Shaping an antibody against an integron gene cassette protein

The starting design is an antibody Fv that sits against the strands and neighbouring loops of an integron gene cassette protein from Pirellulaceae, possibly a single domain of it.

Target: MAETTTYFAAHSAASFDDVCTALRLRYGLPEFVVDWHDSWQYGSASTDDLWLNVTRAENNSAIETWMDQCPAGVNWQIIARFETEPADLVALLAVSLGSEPQRFQTNTG

Starting design: VH: QVQLQESGPGLVKPSETLSLTCSVSGGSVSGAAWTWIRQPPGKGLEWVGYIQGDGSTNYNPSLKSRITISVAPSKNHFSLELTSMTAADTAVYYCARVGHISPQSFDYWGQGTLVTVSS VL: DIVMTQSPVSLPVTPGEPASISCNSSQSLQDSTRIYNLDWYLQKPGQSPKLMIYLADIQFFGVPDRFSGSGSGTDFTLKISRVEAEDVGVYYCMQSLQDPFTFGPGTRVDIK

Computed backbone of the complex, before any changes:
Amino acid sequence: MAETTTYFAAHSAASFDDVCTALRLRYGLPEFVVDWHDSWQYGSASTDDLWLNVTRAENNSAIETWMDQCPAGVNWQIIARFETEPADLVALLAVSLGSEPQRFQTNTG
Amino acid sequence: QVQLQESGPGLVKPSETLSLTCSVSGGSVSGAAWTWIRQPPGKGLEWVGYIQGDGSTNYNPSLKSRITISVAPSKNHFSLELTSMTAADTAVYYCARVGHISPQSFDYWGQGTLVTVSS
Amino acid sequence: DIVMTQSPVSLPVTPGEPASISCNSSQSLQDSTRIYNLDWYLQKPGQSPKLMIYLADIQFFGVPDRFSGSGSGTDFTLKISRVEAEDVGVYYCMQSLQDPFTFGPGTRVDIK
Repeated sequence: MAETTTYFAAHSAASFDDVCTALRLRYGLPEFVVDWHDSWQYGSASTDDLWLNVTRAENNSAIETWMDQCPAGVNWQIIARFETEPADLVALLAVSLGSEPQRFQTNTG
Repeated sequence: QVQLQESGPGLVKPSETLSLTCSVSGGSVSGAAWTWIRQPPGKGLEWVGYIQGDGSTNYNPSLKSRITISVAPSKNHFSLELTSMTAADTAVYYCARVGHISPQSFDYWGQGTLVTVSS
Repeated sequence: DIVMTQSPVSLPVTPGEPASISCNSSQSLQDSTRIYNLDWYLQKPGQSPKLMIYLADIQFFGVPDRFSGSGSGTDFTLKISRVEAEDVGVYYCMQSLQDPFTFGPGTRVDIK
């Protein structure tokens, strides 16, 4: 069973809770387990088929200084782990964020 | 930004009770989980126990009968009492916050305070 | 108690080169949701430990991506793709699958 882990970045003023809710309802996930650290909001949820981790930073540069391959000017990071990528994942992220997410790192294990 | 700071005596006599306090700033002690970890000089880390937001506690069985961890919401701090101290209890004591994203990860730590048990 | 072991005990490194640290648990760290309850902490000289990796392979906030975690079951690895001077210190793995939470004995990383 080979799993793929894909990292997305975006710039968006969208509500953290609204994005998590959209993902939860579309993919039948349990309630996201959410927390905060400094200026970061984050949460994760999983089923047998999909694990998601969602992060929103409050400041403009925090994520890009964190990840070498991350695009500039982003305040969201979404990590998705799956065997098969959900066909509508990118489209759903784009709608819920109100901006196009950028895939910037993919690992297959 | 959450900051944690340990306070208490640096020196404790054998058989006496250690009392340590962790002051929390930049966040509320209520509704979060909090832990104590210790490190004997030159050695590794040992989990002491934690207290959850609902007041429930989990203690390391090796210390369980000697530990009390409690929260003082009015002062925004939590505390550790460890009875019957011996030389084996000499260590740097850290307080930390237990995050929720992993079942139990420690995402904020105090600077640590050395407690020496002198014979 | 779940016993955690680490190797090597000491790891001298040359700046710019990779480093790899192993952690083993006495039983599987996988929980019922198929995730691994394994953290990595770095304790720099004179400092308290800092969380580096959680859930075996997820970098904590602000941790550079030259740090990566991997592994499953009972065998876990922390890798530093290019060691820098500020990476020196003692690295501890910790399991949080069951009480008591237990740490590995630590791996000291030094510049040689």

Numbering is sequential along each chain, with no antibody scheme applied. The third heavy-chain binding loop lies along target Asp35 to Asp38 and reaches Tyr42. The second light-chain loop covers an aromatic surface that includes target Trp40, Trp51 and Trp66. Every structure here, and every gain or loss in binding, is a computed estimate rather than a measurement.

Would light-chain Y54N/F61Y be predicted to bind less well than the starting design? Tyr54 grazes target Tyr42 and Asn53, while Phe61 nestles among target His37, Trp40, Tyr42, Thr55 and Trp66. Yes, predicted binding is far worse, and no reliable pose emerges. Losing one ring or adding a hydroxyl to the other may spoil the fit, but this round cannot separate the two.

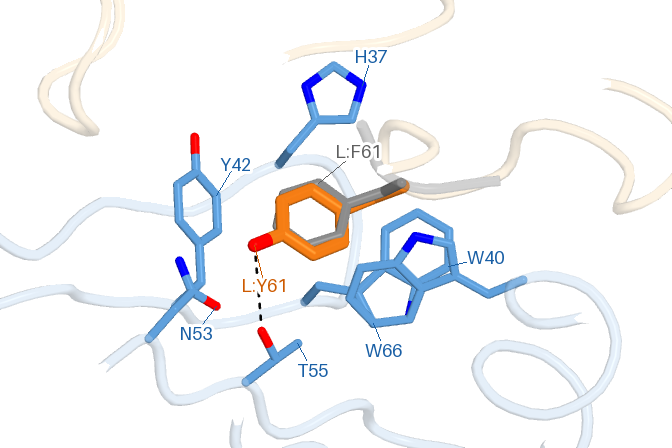
Light-chain F61Y, with the old side chain gray, the new one orange, and target His37, Trp40, Tyr42, Thr55 and Trp66 blue. These views use one predicted model apiece and draw its polar contacts as dashes; a bond that most other predictions lack is treated as absent in the text.

Is it true that light-chain F61I alone, replacing the ring in that same aromatic pocket, would impair modelled recognition? True, predicted recognition falls sharply, and the antibody cannot be placed with confidence. Isoleucine is hydrophobic too, so the pocket probably needs the size and flat shape of phenylalanine.

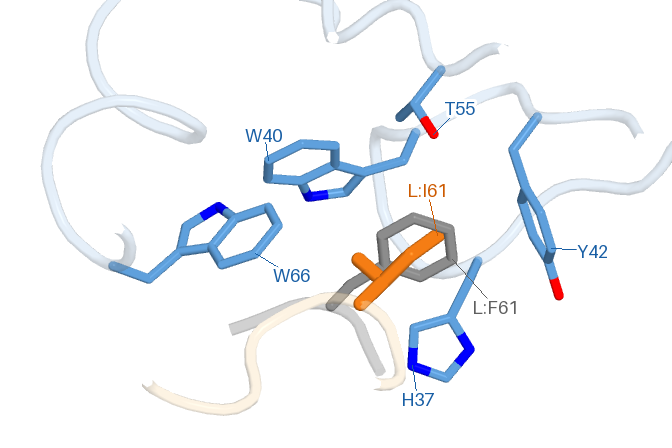
Light-chain F61I among target His37, Trp40, Tyr42, Thr55 and Trp66.

Is heavy-chain I101D/Y108E with light-chain L55Q expected to be a better binder, a worse one, or equivalent? Ile101 rests on target Tyr42 and Gly43, Tyr108 lies against target Trp36 and His37 and hydrogen bonds to Asp38, and Leu55 covers target Trp51. It is a much worse predicted binder, with no dependable pose, so the starting design stays. Putting polar or charged groups at these packing positions plausibly makes them costly to bury.

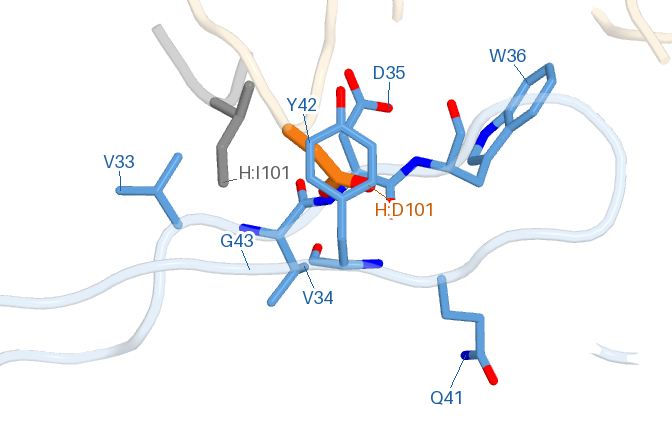
Heavy-chain I101D, laid onto the earlier design's pose, near target Asp35, Tyr42 and Gly43.

What does heavy-chain H100N/I101L with light-chain I35L do to recognition? His100 hydrogen bonds to target Asp35, Ile101 rests on target Tyr42 and Gly43, and Ile35 has no lasting contact. Predicted recognition improves, and this becomes the running best. Asn100 keeps a hydrogen bond to target Asp35 and also touches Val33, Leu101 stays on target Tyr42, and Leu35 reaches target Trp51. Light-chain Arg34 loses its bond to the target Asp48 backbone. The added packing may outweigh that loss, though no single edit can take the credit.

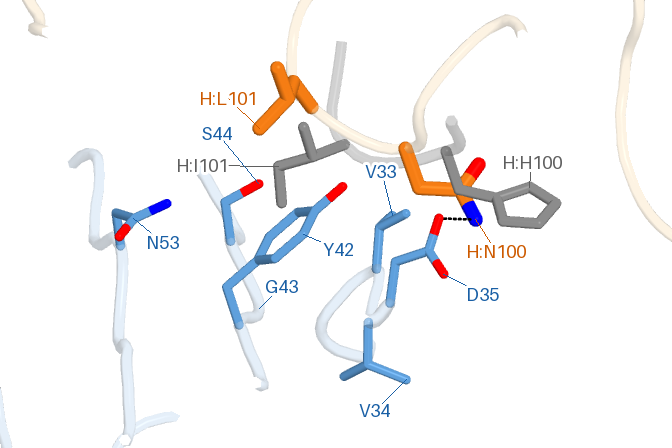
Heavy-chain H100N/I101L beside target Val33, Asp35, Tyr42 and Gly43.

Is heavy-chain G99A neutral, given that the glycine only brushes target Asp35 and Tyr42? No, it is predicted to help, and it is carried forward. Alanine touches the same residues just as lightly, while heavy-chain Asp107 gains a hydrogen bond to target His37. The alanine's own contacts do not explain the gain; perhaps it steadies the loop.

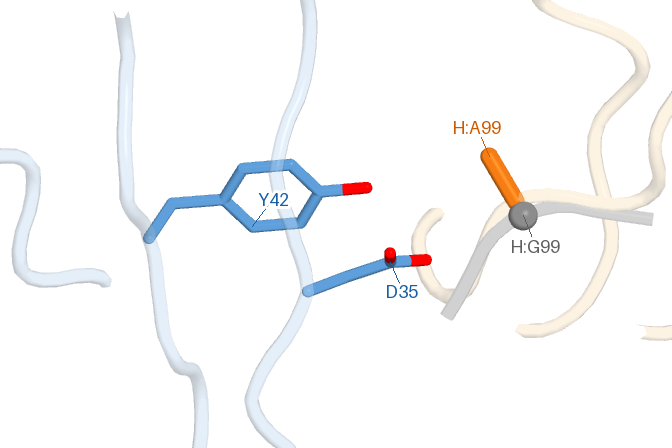
Heavy-chain G99A near target Asp35 and Tyr42.

How does computed binding shift, if at all, with heavy-chain S102D and light-chain T33K? Ser102 has no stable partner, and Thr33 skims target Ser46, Thr47 and Asp48. Predicted binding shifts downward. Asp102 scarcely reaches target Val33 and Ser44, and Lys33 only grazes target Ser46. Heavy-chain Asn100 loses a hydrogen bond to target Asp35, and light-chain Arg34 its salt bridge to target Glu3. The new charges seem to disturb their neighbours without finding partners themselves.

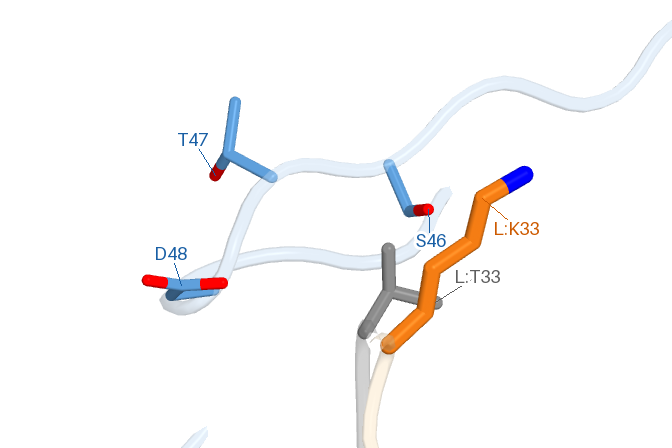
Light-chain T33K beside target Ser46, Thr47 and Asp48.

Would heavy-chain N100E/Y108F with light-chain L55I be expected to bind less well than the running best? Asn100 touches target Val33 and hydrogen bonds to Asp35, Tyr108 hydrogen bonds to target His37 and Asp38, and Leu55 covers target Trp51. Yes, far less well in the prediction. Glu100, Phe108 and Ile55 still touch target Val33, His37 and Trp51 respectively, but those hydrogen bonds are gone. Their loss, along with an acid placed near target Asp35, is the likely cost.

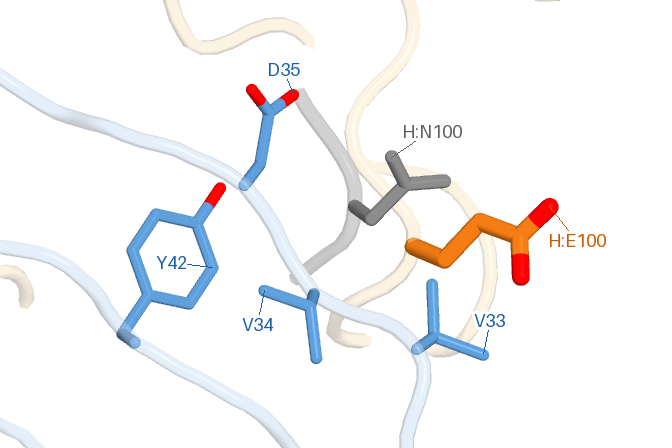
Heavy-chain N100E near target Val33, Val34, Asp35 and Tyr42.

Suppose someone claims that heavy-chain N100G/L101F with light-chain I58A impairs modelled recognition. Asn100 holds target Val33 and Asp35, Leu101 meets target Tyr42, and Ile58 lies on target Trp51 and Ile79. Does the claim hold? It does: predicted recognition is greatly impaired, and no trustworthy pose remains. Trimming side chains probably removes support, and the larger phenylalanine may crowd its site.

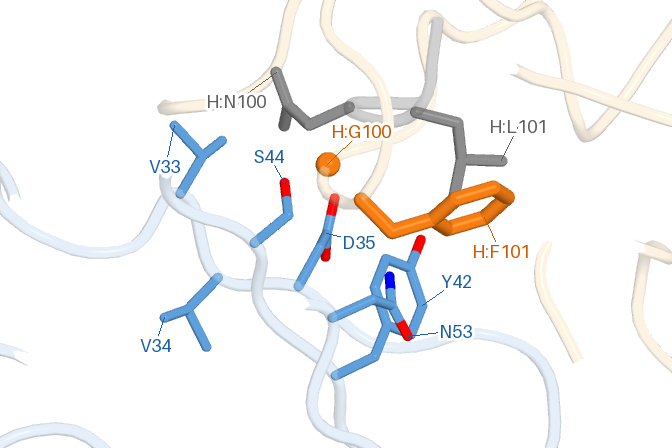
Heavy-chain N100G/L101F near target Val33, Asp35 and Tyr42.

How would you rate light-chain L55K, which replaces the leucine on target Trp51: better, worse or equivalent? It is a worse predicted binder. Lys55 leaves the tryptophan and just brushes target Arg81. It apparently trades useful nonpolar contact for a position near a like charge.

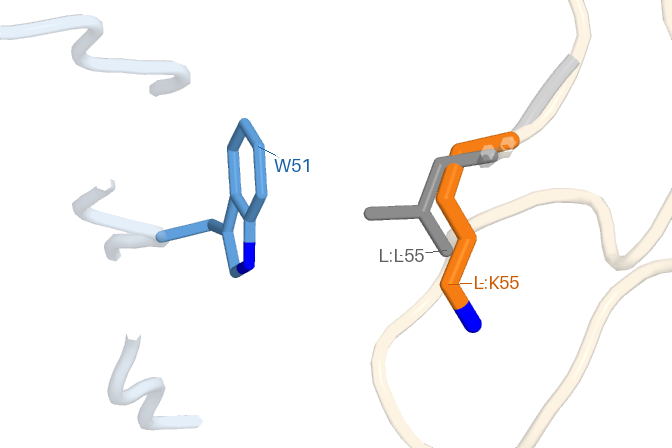
Light-chain L55K beside target Trp51.

Can you work out the effect of light-chain F61N, where the phenylalanine sits among target His37, Trp40, Tyr42, Thr55 and Trp66? Modelled recognition suffers badly. Asn61 retains only target Trp40 and Trp66, and light-chain Arg34 loses its salt bridge to target Glu3. A small polar amide presumably leaves the pocket underfilled.

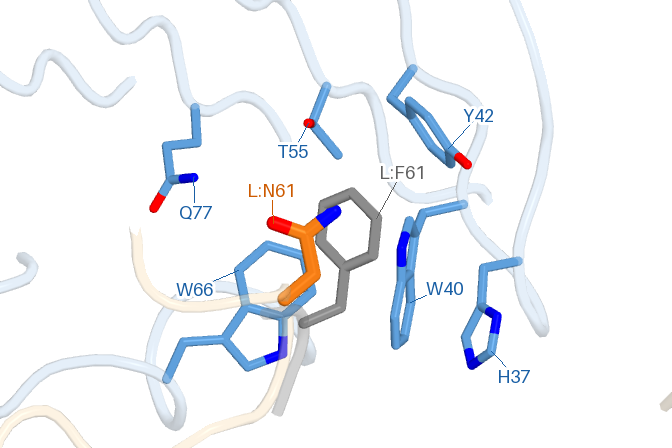
Light-chain F61N among target His37, Trp40, Tyr42, Thr55 and Trp66.

Is light-chain S32L/F61L neutral for computed binding? Ser32 grazes target Asp48, and Phe61 occupies the aromatic pocket. No, it is predicted to be strongly detrimental. Leu32 still only grazes target Asp48, while Leu61 keeps the aromatic neighbours but misses target Thr55. Heavy-chain Asn100 swaps a hydrogen bond to target Asp35 for one to the Val34 backbone, light-chain Tyr54 bonds to target Asn53, and heavy-chain Asp107 comes close to the like-charged target Asp35. Given the isolated edits at light-chain position 61, losing the ring is the likeliest cause.

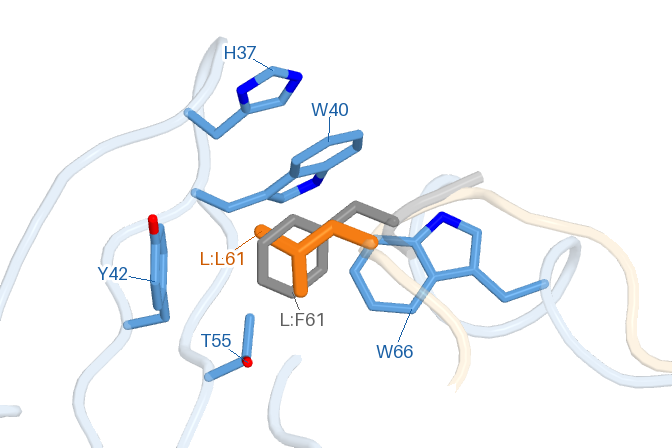
Light-chain F61L among target His37, Trp40, Tyr42, Thr55 and Trp66.

True or false: light-chain Y54F/I58R would impair predicted recognition? Tyr54 lightly touches target Asn53, and Ile58 lies on target Trp51 and Ile79. True, the computed drop is large, with no convincing pose. Arginine may suit that nonpolar patch poorly, especially near target Arg81, although the missing tyrosine hydroxyl could also matter.

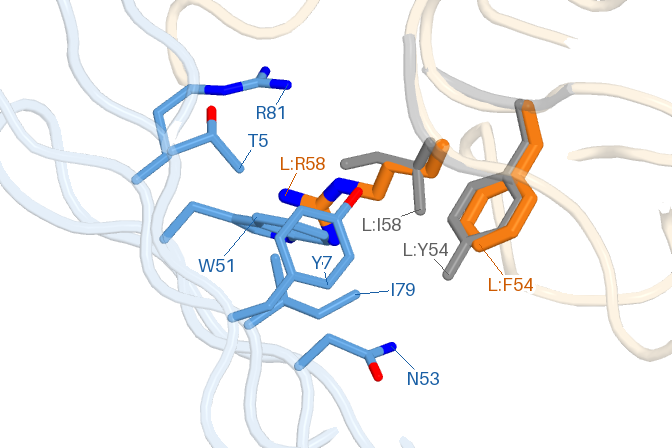
Light-chain Y54F/I58R, laid onto the earlier design's pose, near target Trp51, Asn53, Ile79 and Arg81.

Is light-chain Q30R/R34L expected to give a better, worse or equivalent binder? Gln30 has no steady contact, while Arg34 forms salt bridges with target Glu3 and Glu83 and leans on Asp48. It gives a better predicted binder, and both edits join the running best. Arg30 takes over the bridge to target Glu3, and Leu34 settles against target Asp49, Leu50, Trp51 and Arg81. Light-chain Thr33 now rests on target Ser46 and Thr47. Together the edits seem to add packing while preserving a charge pair.

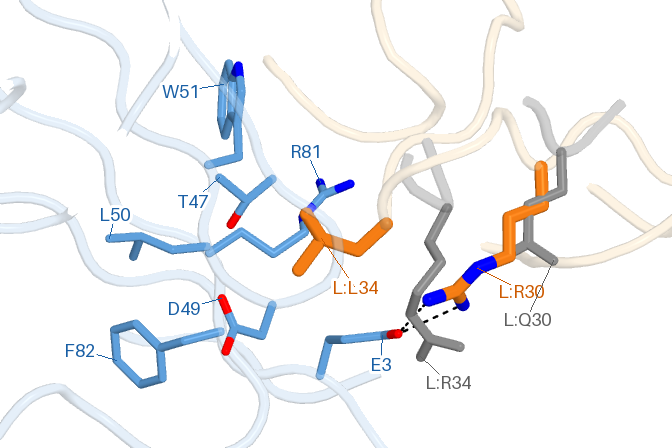
Light-chain Q30R/R34L near target Glu3, Asp49, Leu50, Trp51 and Arg81.

What happens to recognition with light-chain D57E/F60Y? Asp57 forms a salt bridge with target Arg81, and Phe60 touches target His37. Predicted recognition suffers. Glu57 keeps the bridge and adds a hydrogen bond to target Thr5, Tyr60 bonds to target His37 and Trp66, and the light-chain Leu34 backbone bonds to target Arg81. However, heavy-chain Asp107 and Tyr108 lose contacts with target His37, which may be worth more than the new bonds.

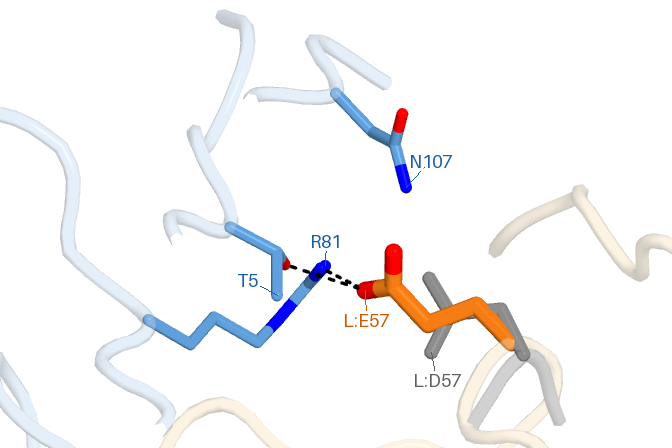
Light-chain D57E near target Thr5, Arg81 and Asn107.

Which way, if either, does modelled binding move with light-chain L35E, where the leucine rests on target Trp51? Predicted binding moves far downward. Glu35 still touches target Trp51 and gains a salt bridge to Arg81, but light-chain Thr33 loses its hold on target Ser46 and Thr47. The bridge probably cannot repay that loss and the cost of partly burying a charge.

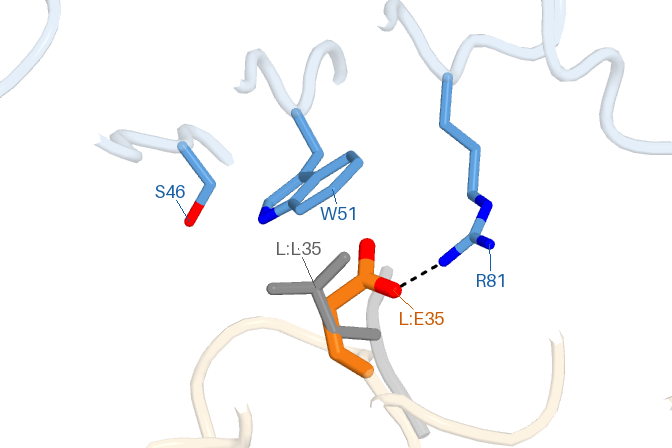
Light-chain L35E beside target Ser46, Trp51 and Arg81.

The best design overall carries heavy-chain G99A/H100N/I101L and light-chain Q30R/R34L/I35L. It is predicted to bind far better than the start, with a confidently modelled interface.

Final design: VH: QVQLQESGPGLVKPSETLSLTCSVSGGSVSGAAWTWIRQPPGKGLEWVGYIQGDGSTNYNPSLKSRITISVAPSKNHFSLELTSMTAADTAVYYCARVANLSPQSFDYWGQGTLVTVSS VL: DIVMTQSPVSLPVTPGEPASISCNSSQSLRDSTLLYNLDWYLQKPGQSPKLMIYLADIQFFGVPDRFSGSGSGTDFTLKISRVEAEDVGVYYCMQSLQDPFTFGPGTRVDIK

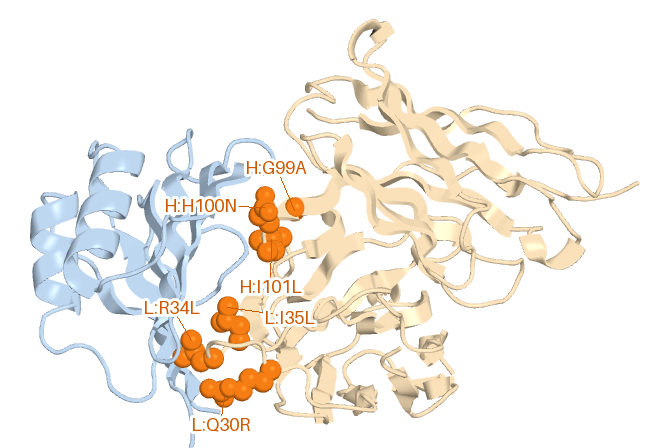
The whole final complex, with the target pale blue, the binder pale orange and side chains that differ from the start as orange spheres.

So what does this target want from a binder? The predictions most clearly favor light-chain Phe61 in the aromatic pocket, since every variant replacing it fares far worse. Around target Trp51 they favor nonpolar side chains, namely light-chain Leu34, Leu35, Leu55 and Ile58. Complementary charges flank that patch, with light-chain Arg30 facing target Glu3 and light-chain Asp57 facing target Arg81.

Along target Asp35 to Asp38, the favored design keeps the polar contacts of heavy-chain Arg97, Asn100, Asp107 and Tyr108, with Ala99 in the same loop and Leu101 on target Tyr42. The predictions argue against putting charges on the target Trp51 patch and, less certainly because those edits come in groups, against adding acids near target Asp35. They also disfavor new hydrogen bonds or salt bridges that come at the expense of established contacts with target His37, Ser46 and Thr47.